Scientist: This site on a TIGR00725 family protein mixes greasy side chains with charged ones and glycine-rich stretches of backbone. How does a minibinder cover the greasy parts without stranding polar groups?

The target is MERPKHVGVIGAGDCSDKTYQMARHLGAGIGKKGWILVCGGLGGVMEAAARGCVEAGGMTVGILPGLDKTSANLYVKIPLATGLGEGRNLLVVRASDVLVSVAGGYGTLSEIALALKVNKPVIGLETWEDIQDVQYVSDPEEAIQKISELK

The starting binder is SLLEKYKDQMNAVELIILKQSHITFEVAKERGVLYSLKRIREFLQAMFKGSISEELIQEVAEDIYREVMQ

Folding the sequences together gives this model.
């Protein structure tokens, strides 16, 4: 039996309403596909994507920077405390088969770079531009299609 | 290496963050993107979240800029 894809969603812990809605739409697509959403477990993009995934009946994993699993947003079904601070970013990358970067700041840039370093595909949605080997897309539906095409 | 230079000034978690930061800018350069010293400093501030001094942040940023971005 084929195991479900693990889709990492990376993005900032604070975001605009527009970015929130976009991340939530992406999360719903992940859930509808039966894939597992992996994120950093906090607010903003991470929360929006986890919310969309749960609303679509999907499973969500949050890999948290702190020591307390209850710090996870309410949509993380499986919270994993690490105590590694921003050092947990490599764990998010390693837990994922593909990463979708949504907007984001410097923590997001770190995760993009780590993913590329360990040869994981990265799909960029309104995120850090002009990085070679990032597959930039225009909307969440295009991201879902790209993930579906991965073997 | 940067890890050897800073090993007595940072705890284990901070050294992991240092390594990830160094990798971040190495990968960016390999993928055709160069960042200013100011951007590197801002990145490090965001990653370390105050756990190390601004003076140490500046020293690390200068090392990364010199070794990676030029």
């Amino acid at each position: 039996m084929e195991r479900p894809k693990h889709v990492g969603v990376i993005g900032a812990g604070d975001c605009s309403d527009k970015t929130y809605q976009m991340a939530r739409h992406l999360g719903a697509g992940i859930g509808k596909k039966g894939w597992i959403l992996v994120c950093g477990g906090l607010g903003g993009v991470m929360e929006a994507a986890a919310r969309g995934c749960v609303e679509a009946g999907g499973m969500t994993v949050g890999i948290l920077p702190g020591l307390d699993k209850t710090s996870a947003n309410l949509y993380v079904k499986i919270p994993l405390a690490t105590g590694l601070g921003e050092g947990r970013n490599l764990l998010v990358v390693r837990a994922s088969d593909v990463l979708v970067s949504v907007a984001g700041g410097y923590g997001t840039l770190s995760e993009i770079a780590l993913a590329l370093k360990v040869n994981k595909p990265v799909i960029g949605l309104e995120t850090w531009e002009d990085i070679q080997d990032v597959q930039y897309v225009s909307d969440p539906e295009e991201a879902i299609q790209k993930i579906s095409e991965l073997k | 290496s940067l890890l050897e230079k800073y090993k007595d000034q940072m705890n284990a978690v901070e050294l992991i963050i240092l390594k990830q930061s160094h990798i971040t800018f190495e990968v960016a350069k390999e993928r055709g993107v160069l960042y200013s010293l100011k951007r590197i400093r801002e990145f490090l501030q965001a990653m370390f979240k105050g756990s190390i001094s601004e003076e140490l942040i500046q020293e690390v940023a200068e090392d990364i800029y010199r070794e990676v971005m030029q």

Colleague: Mainly through its second and third helices. All structures and binding outcomes here are computed, not measured.

Scientist: Take the binder's glutamine 20 to isoleucine, phenylalanine 43 to valine and methionine 47 to tyrosine. On the target, Gln20 hydrogen-bonds to the Glu86 and Leu90 backbone, Phe43 rests against Tyr106, Leu109 and Ser110, and Met47 meets Glu86 and Ser110. Is affinity enhanced?

Colleague: No, predicted affinity is greatly diminished. The binder docks differently, with Ile20 against the target's Ile63, Leu80 and Ala95. Isoleucine's side chain cannot hydrogen-bond, which may contribute. The start remains the working design.

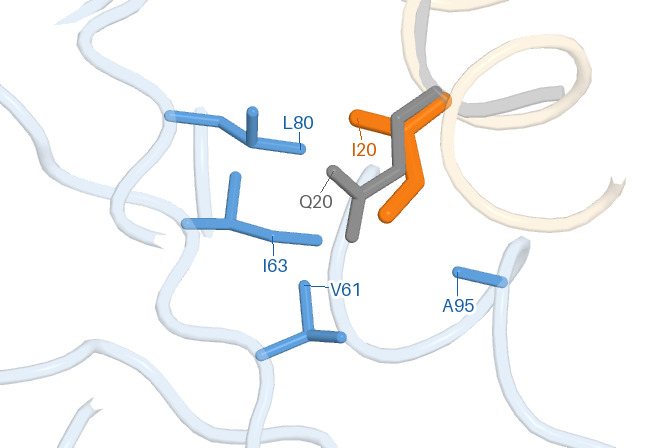
Glutamine 20 to isoleucine, overlaid near target Ile63, Leu80 and Ala95, with the old side chain gray, the new orange and target residues blue. The close-ups each come from a single predicted structure, whose polar contacts are dashed; a bond that most other predictions lack is treated as absent in the text.

Scientist: Binder Thr24 touches the target's Leu109, Ser110 and Ala113. What does threonine 24 to alanine do?

Colleague: It lowers predicted affinity sharply. Ala24 only grazes Ser110 and Ala113, while binder Arg31 loses two hydrogen bonds and Val33 leaves target Ile131. In this setting, the smaller side chain seems to loosen neighboring contacts.

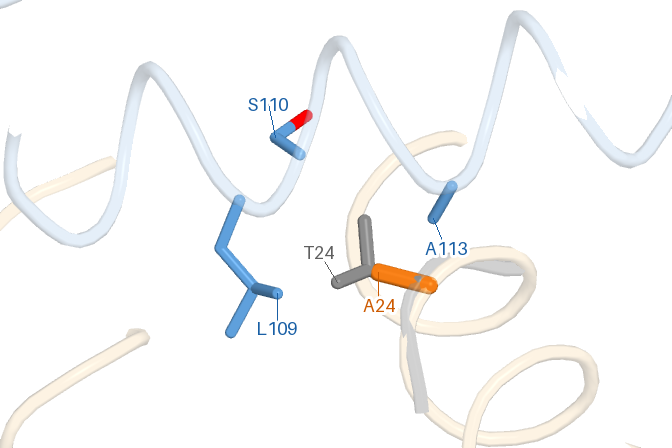
Threonine 24 to alanine, with target Leu109, Ser110 and Ala113.

Scientist: Where does binding go with isoleucine 16 to tryptophan, arginine 31 to leucine and arginine 39 to leucine? Ile16 touches target Gly87, Arg31 bonds to Leu116, Gln132 and Asp133, and Arg39 lies against Tyr106.

Colleague: Far downward in the prediction, with no reliable placement of the binder. Leucine cannot reproduce Arg31's salt bridge to Asp133, though any of the three replacements could be responsible.

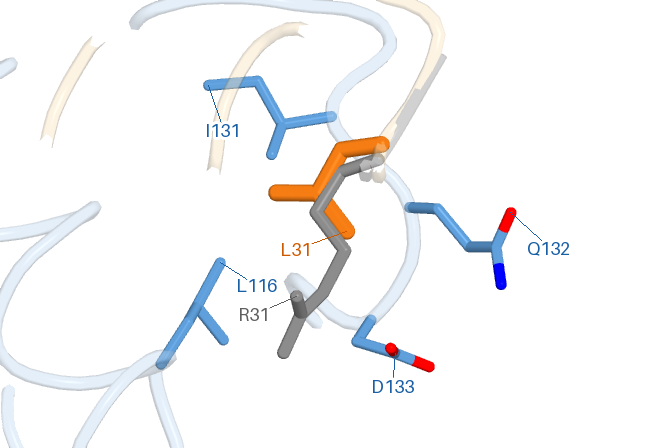
Arginine 31 to leucine, overlaid on the earlier pose near target Leu116, Gln132 and Asp133.

Scientist: Does methionine 47 to glutamate, at the contact with target Glu86 and Ser110, enhance affinity?

Colleague: No, computed affinity is much diminished. Glu47 hydrogen-bonds to the target's Gly107 backbone but sits close to Glu86, and repulsion between the carboxylates probably outweighs that bond.

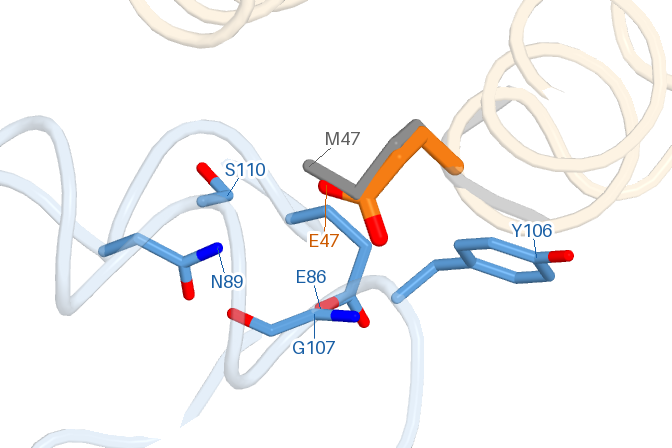
Methionine 47 to glutamate, with target Glu86, Gly107 and Ser110.

Scientist: What about glutamine 20 to tyrosine, tyrosine 35 to histidine and phenylalanine 43 to arginine? Gln20 holds the target's backbone, Tyr35 contacts its Leu109 and Trp128, and Phe43 covers Tyr106 and Leu109.

Colleague: They lower predicted affinity drastically, and no convincing complex emerges. A ring replacing the amide, or a charge against greasy surface, could each be costly.

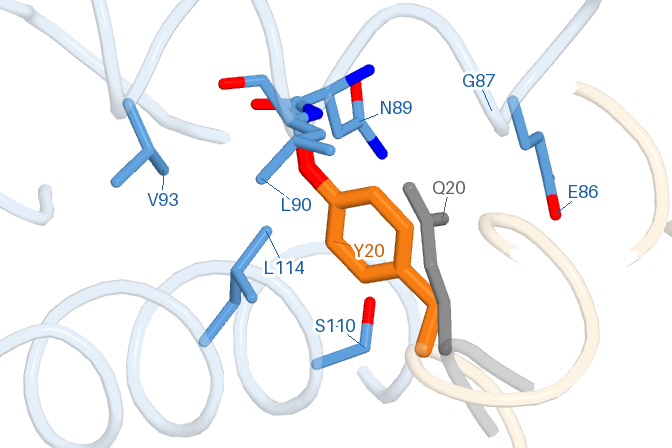
Glutamine 20 to tyrosine, with target Glu86, Gly87, Leu90 and Leu114.

Scientist: Which way do valine 13 to tryptophan, glutamine 20 to phenylalanine and threonine 24 to tyrosine move binding? The originals touch target Leu84, the backbone around Glu86, and the helix bearing Ser110, respectively.

Colleague: Steeply downward, the model predicts, with the docking uncertain. Three aromatic rings on one helix face may be too bulky to let it settle.

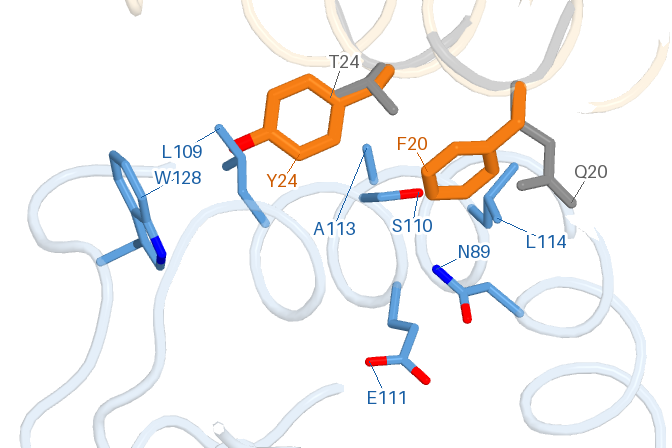
Glutamine 20 to phenylalanine and threonine 24 to tyrosine, overlaid on the earlier pose near target Ser110, Ala113 and Leu114.

Scientist: At those same backbone and Ser110 contacts, do glutamine 20 to histidine and threonine 24 to isoleucine enhance affinity?

Colleague: No, expected affinity is severely diminished, again without a trustworthy pose. Histidine can hydrogen-bond, but its ring may miss the geometry of glutamine's flexible amide, and isoleucine adds bulk nearby.

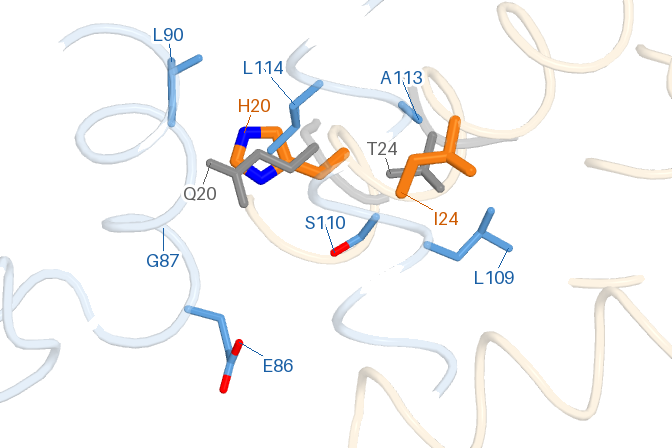
Glutamine 20 to histidine and threonine 24 to isoleucine, with target Glu86, Leu90 and Ser110.

Scientist: Val33 touches target Ile131, Glu42 hydrogen-bonds to Tyr106, and Lys49 rests on Glu86. What do valine 33 to leucine, glutamate 42 to isoleucine and lysine 49 to asparagine do?

Colleague: They lower predicted affinity. Leu33 merely brushes Leu109 and Trp128, Ile42 meets Tyr106 without a hydrogen bond, and Asn49 has no lasting contact. These losses may add up.

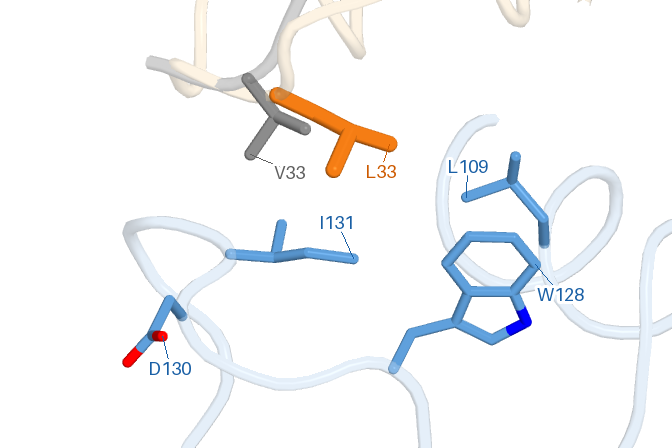
Valine 33 to leucine, with target Leu109, Trp128 and Ile131.

Scientist: Where do tyrosine 35 to leucine and glutamate 67 to leucine take binding? Tyr35, in a loop, contacts target Leu109 and Trp128, while Glu67, in the fourth helix, has no steady partner.

Colleague: Upward in the prediction, so this variant becomes the working design. Neither leucine holds a target contact, and Arg31 loses its hydrogen bond to target Leu116. The contacts don't explain the gain.

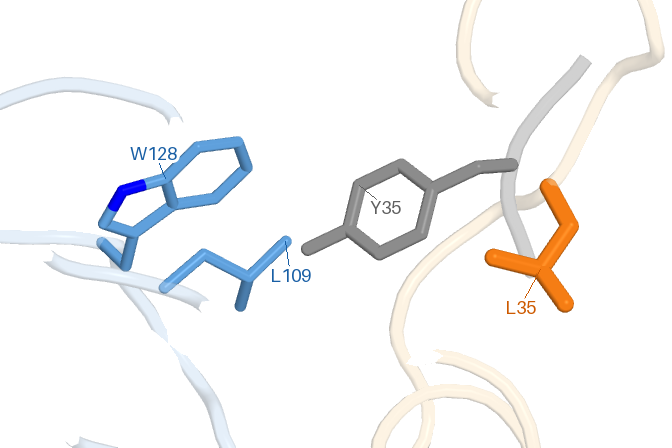
Tyrosine 35 to leucine, with target Leu109 and Trp128.

Scientist: Phe43 now touches target Tyr106 and Ser110. Does phenylalanine 43 to valine alone enhance affinity?

Colleague: No, predicted affinity is comparable, and phenylalanine stays. Val43 still reaches Tyr106, Gln20 shifts its backbone bonding to target Gly87, and Thr24 gains a hydrogen bond to Ser110. A smaller hydrophobic residue apparently suffices here.

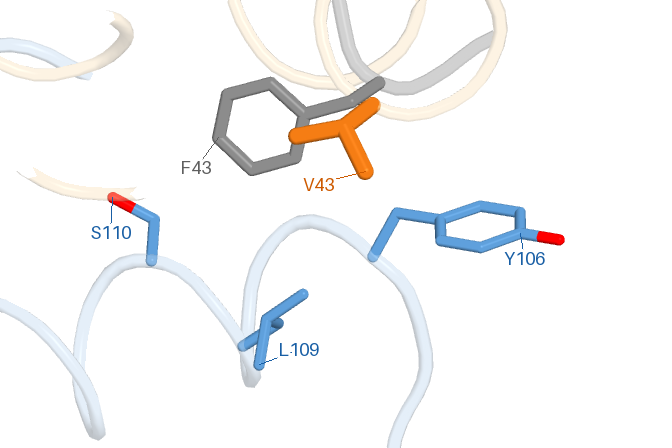
Phenylalanine 43 to valine, with target Tyr106, Leu109 and Ser110.

Scientist: What do serine 1 to aspartate, aspartate 8 to asparagine and phenylalanine 25 to leucine do? None of the originals steadily touches the target.

Colleague: They raise computed affinity and enter the working design. The new residues make no steady contact either, but binder Ala28 takes over from Thr24 against target Leu109, while Val27 leaves Leu116 and Arg31 leaves Ile131. The second helix may sit differently, though the cause of the gain is unclear.

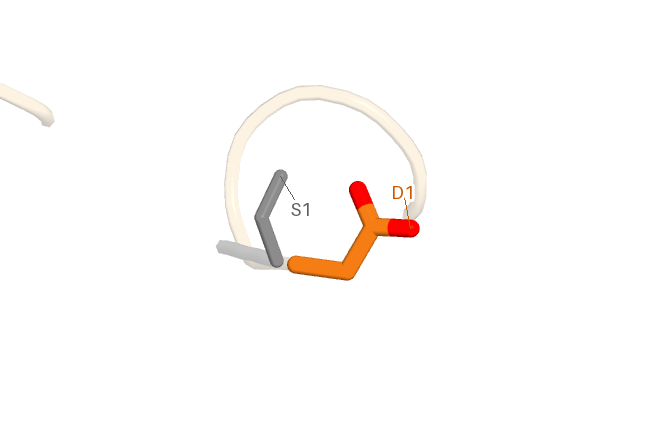
Serine 1 to aspartate, with no target residue near enough to draw.

Scientist: Val27 touches target Ala113 and Lys117, Val33 meets Ile131, and Arg39 lies against Tyr106 and Trp128. Which way does binding move with valine 27 to threonine, valine 33 to isoleucine and arginine 39 to histidine?

Colleague: It is predicted to move far downward. Ile33 adds Leu109, but Thr27 loses Lys117, His39 scarcely reaches Tyr106, and Ala28 leaves Leu109. A hydroxyl in valine's nonpolar spot may be part of the cost.

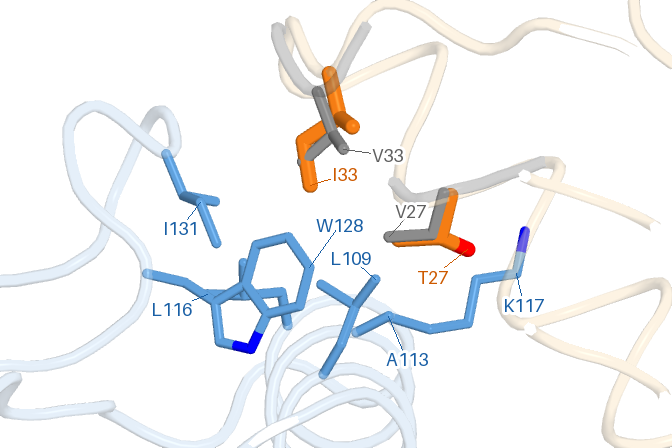
Valine 27 to threonine and valine 33 to isoleucine, with target Leu109, Ala113, Lys117 and Ile131.

Scientist: At the same Ile131 and aromatic contacts, do valine 33 to arginine and arginine 39 to valine enhance affinity?

Colleague: No, modelled affinity is strongly diminished. Arg33 touches Trp128 and Ile131 and hydrogen-bonds to the target's Glu129 backbone, but Val39 hardly meets Tyr106. Ala28 again leaves Leu109, suggesting that longer residues at 33 may disturb the local fit, although position 39 changes both times too.

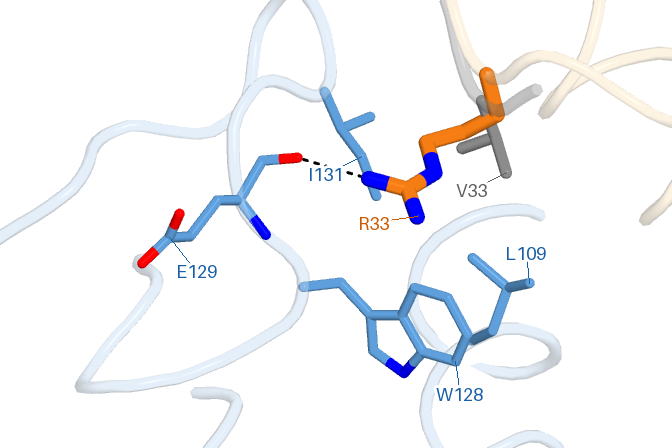
Valine 33 to arginine, with target Trp128, Glu129 and Ile131.

Scientist: What do glutamine 20 to glutamate and valine 27 to alanine do? Gln20 still bonds to the target's Glu86 and Leu90 backbone, and Val27 contacts Ala113 and Lys117.

Colleague: They lower predicted affinity greatly, leaving no dependable pose. Glutamate keeps glutamine's shape but loses its hydrogen-bond donor and brings negative charge near Glu86. Alanine also removes nonpolar surface, so either could matter.

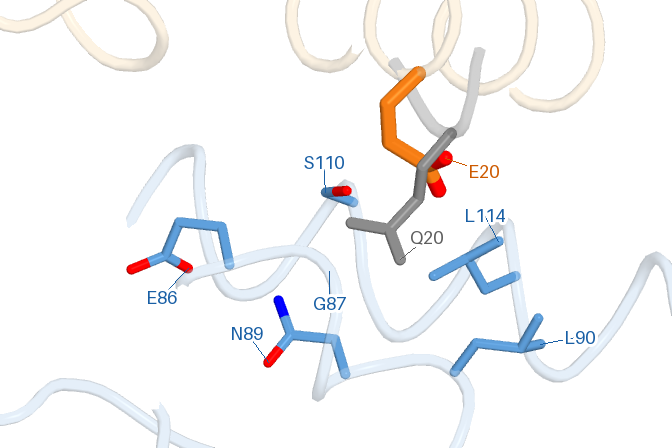
Glutamine 20 to glutamate, with target Glu86, Gly87 and Leu90.

Scientist: Met47 now only skims the target around Glu86 and Ser110, and Lys49 touches Glu86. Where do methionine 47 to arginine and lysine 49 to arginine send binding?

Colleague: Sharply downward in the model. Arg47 hydrogen-bonds to the Glu86 backbone and Arg49 forms a salt bridge with Glu86. However, Gln20 trades its two backbone bonds for one to Gly87 and leaves Leu114. A similar bond swap is tolerated with Val43, so the cost may instead lie in burying charge at 47.

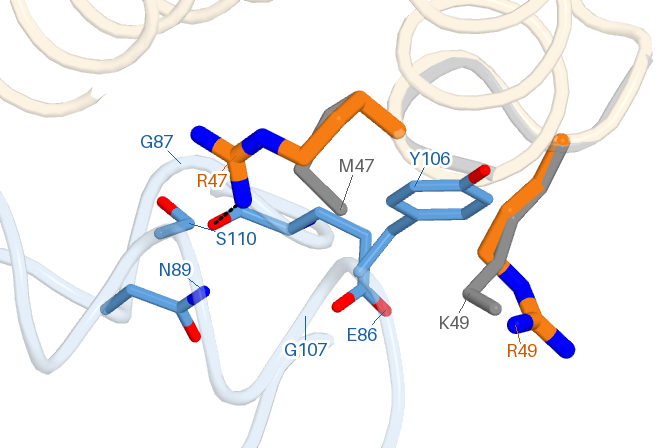
Methionine 47 to arginine and lysine 49 to arginine, with target Glu86, Asn89 and Ser110.

Scientist: In the current working design, Thr24 touches target Ser110 and Ala113. Does threonine 24 to alanine enhance affinity here?

Colleague: Yes, predicted affinity is enhanced, and alanine is carried forward. Ala24 keeps Ser110, binder Val33 and Phe43 pick up Leu109, and Met47 settles on Ser110, although Arg39 and Ala46 loosen from Tyr106. This replacement is costly in the starting design, where Thr24 itself touches Leu109. With Ala28 covering that leucine, a smaller residue may allow a closer fit.

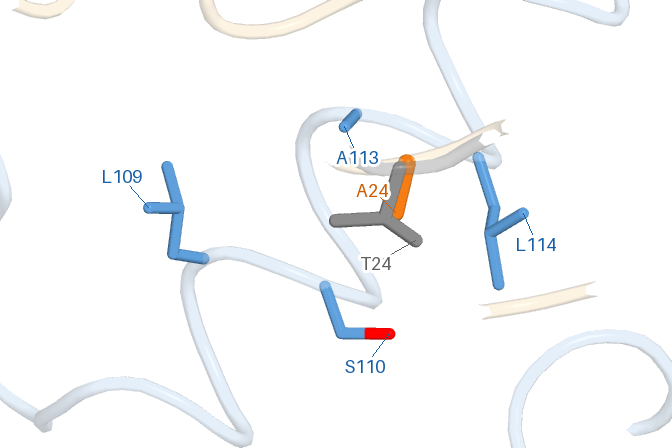
Threonine 24 to alanine, with target Leu109, Ser110 and Ala113.

Scientist: Binder Ala28 rests on target Leu109. What does alanine 28 to glutamate do?

Colleague: It lowers expected affinity drastically, and the binder's position becomes uncertain. A larger, charged side chain probably cannot fit against leucine or shed its water cheaply.

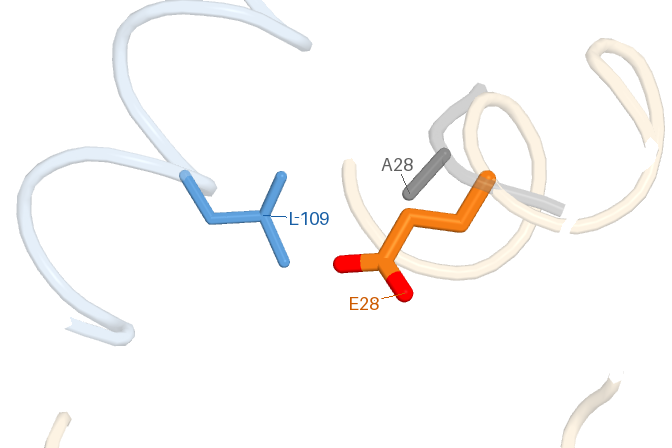
Alanine 28 to glutamate, with target Leu109.

Scientist: Which way do glutamine 20 to threonine and arginine 39 to tyrosine move binding? Gln20 retains its backbone bonds, while Arg39 now just grazes target Tyr106 and Trp128.

Colleague: Far downward, by prediction. Tyr39 lies against Tyr106, Leu109 and Trp128, but Val33 loses Leu109 and Thr20 only brushes Leu114. Threonine is probably too short to reach glutamine's backbone partners.

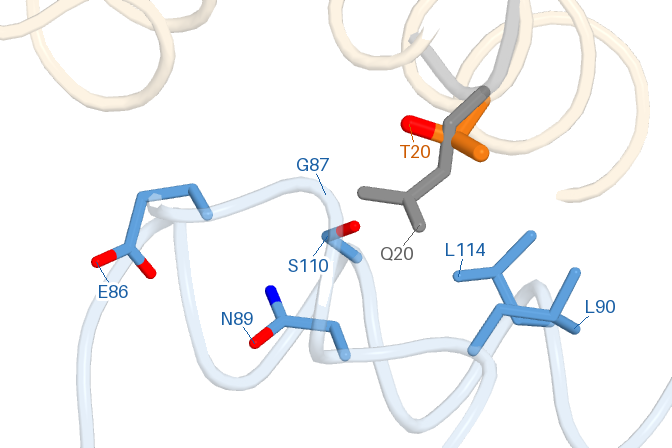
Glutamine 20 to threonine, with target Glu86, Leu90 and Leu114.

Scientist: Which design comes out best overall?

Colleague: The working design with Asp1, Asn8, Ala24, Leu25, Leu35 and Leu67. It has a confidently modelled interface and is predicted to bind far better than the start.

Its sequence is DLLEKYKNQMNAVELIILKQSHIALEVAKERGVLLSLKRIREFLQAMFKGSISEELIQEVAEDIYRLVMQ

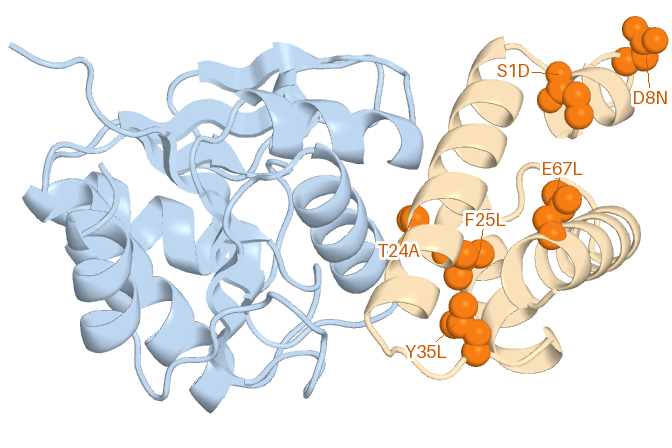
The final complex, with the target pale blue, the binder pale orange and side chains that differ from the start as orange spheres.

Scientist: So what does this target want from a binder?

Colleague: The predictions favor glutamine at binder position 20, bonding to the target's Glu86 and Leu90 backbone. Every variant replacing it fares much worse, though each carries other replacements. Along the target helix from Leu109 to Lys117, they favor compact nonpolar residues: Val27, Ala28, Val33 from the adjoining loop, and Ala24, which helps only in the later background.

Binder position 43 suits a hydrophobic residue against Tyr106, either phenylalanine or valine, and 47 suits uncharged methionine by Ser110. The best design also keeps Val13 on target Leu84 and polar partners around the rim: Arg31 with Asp133, Glu42 with Tyr106 and Lys49 beside Glu86, none tested alone.

The predictions disfavor glutamate at binder positions 28 or 47 and, less certainly, arginine at 47 or bulky rings at 20 and 24. Extra hydrogen bonds or salt bridges offer no assurance of a predicted gain when the surrounding fit suffers.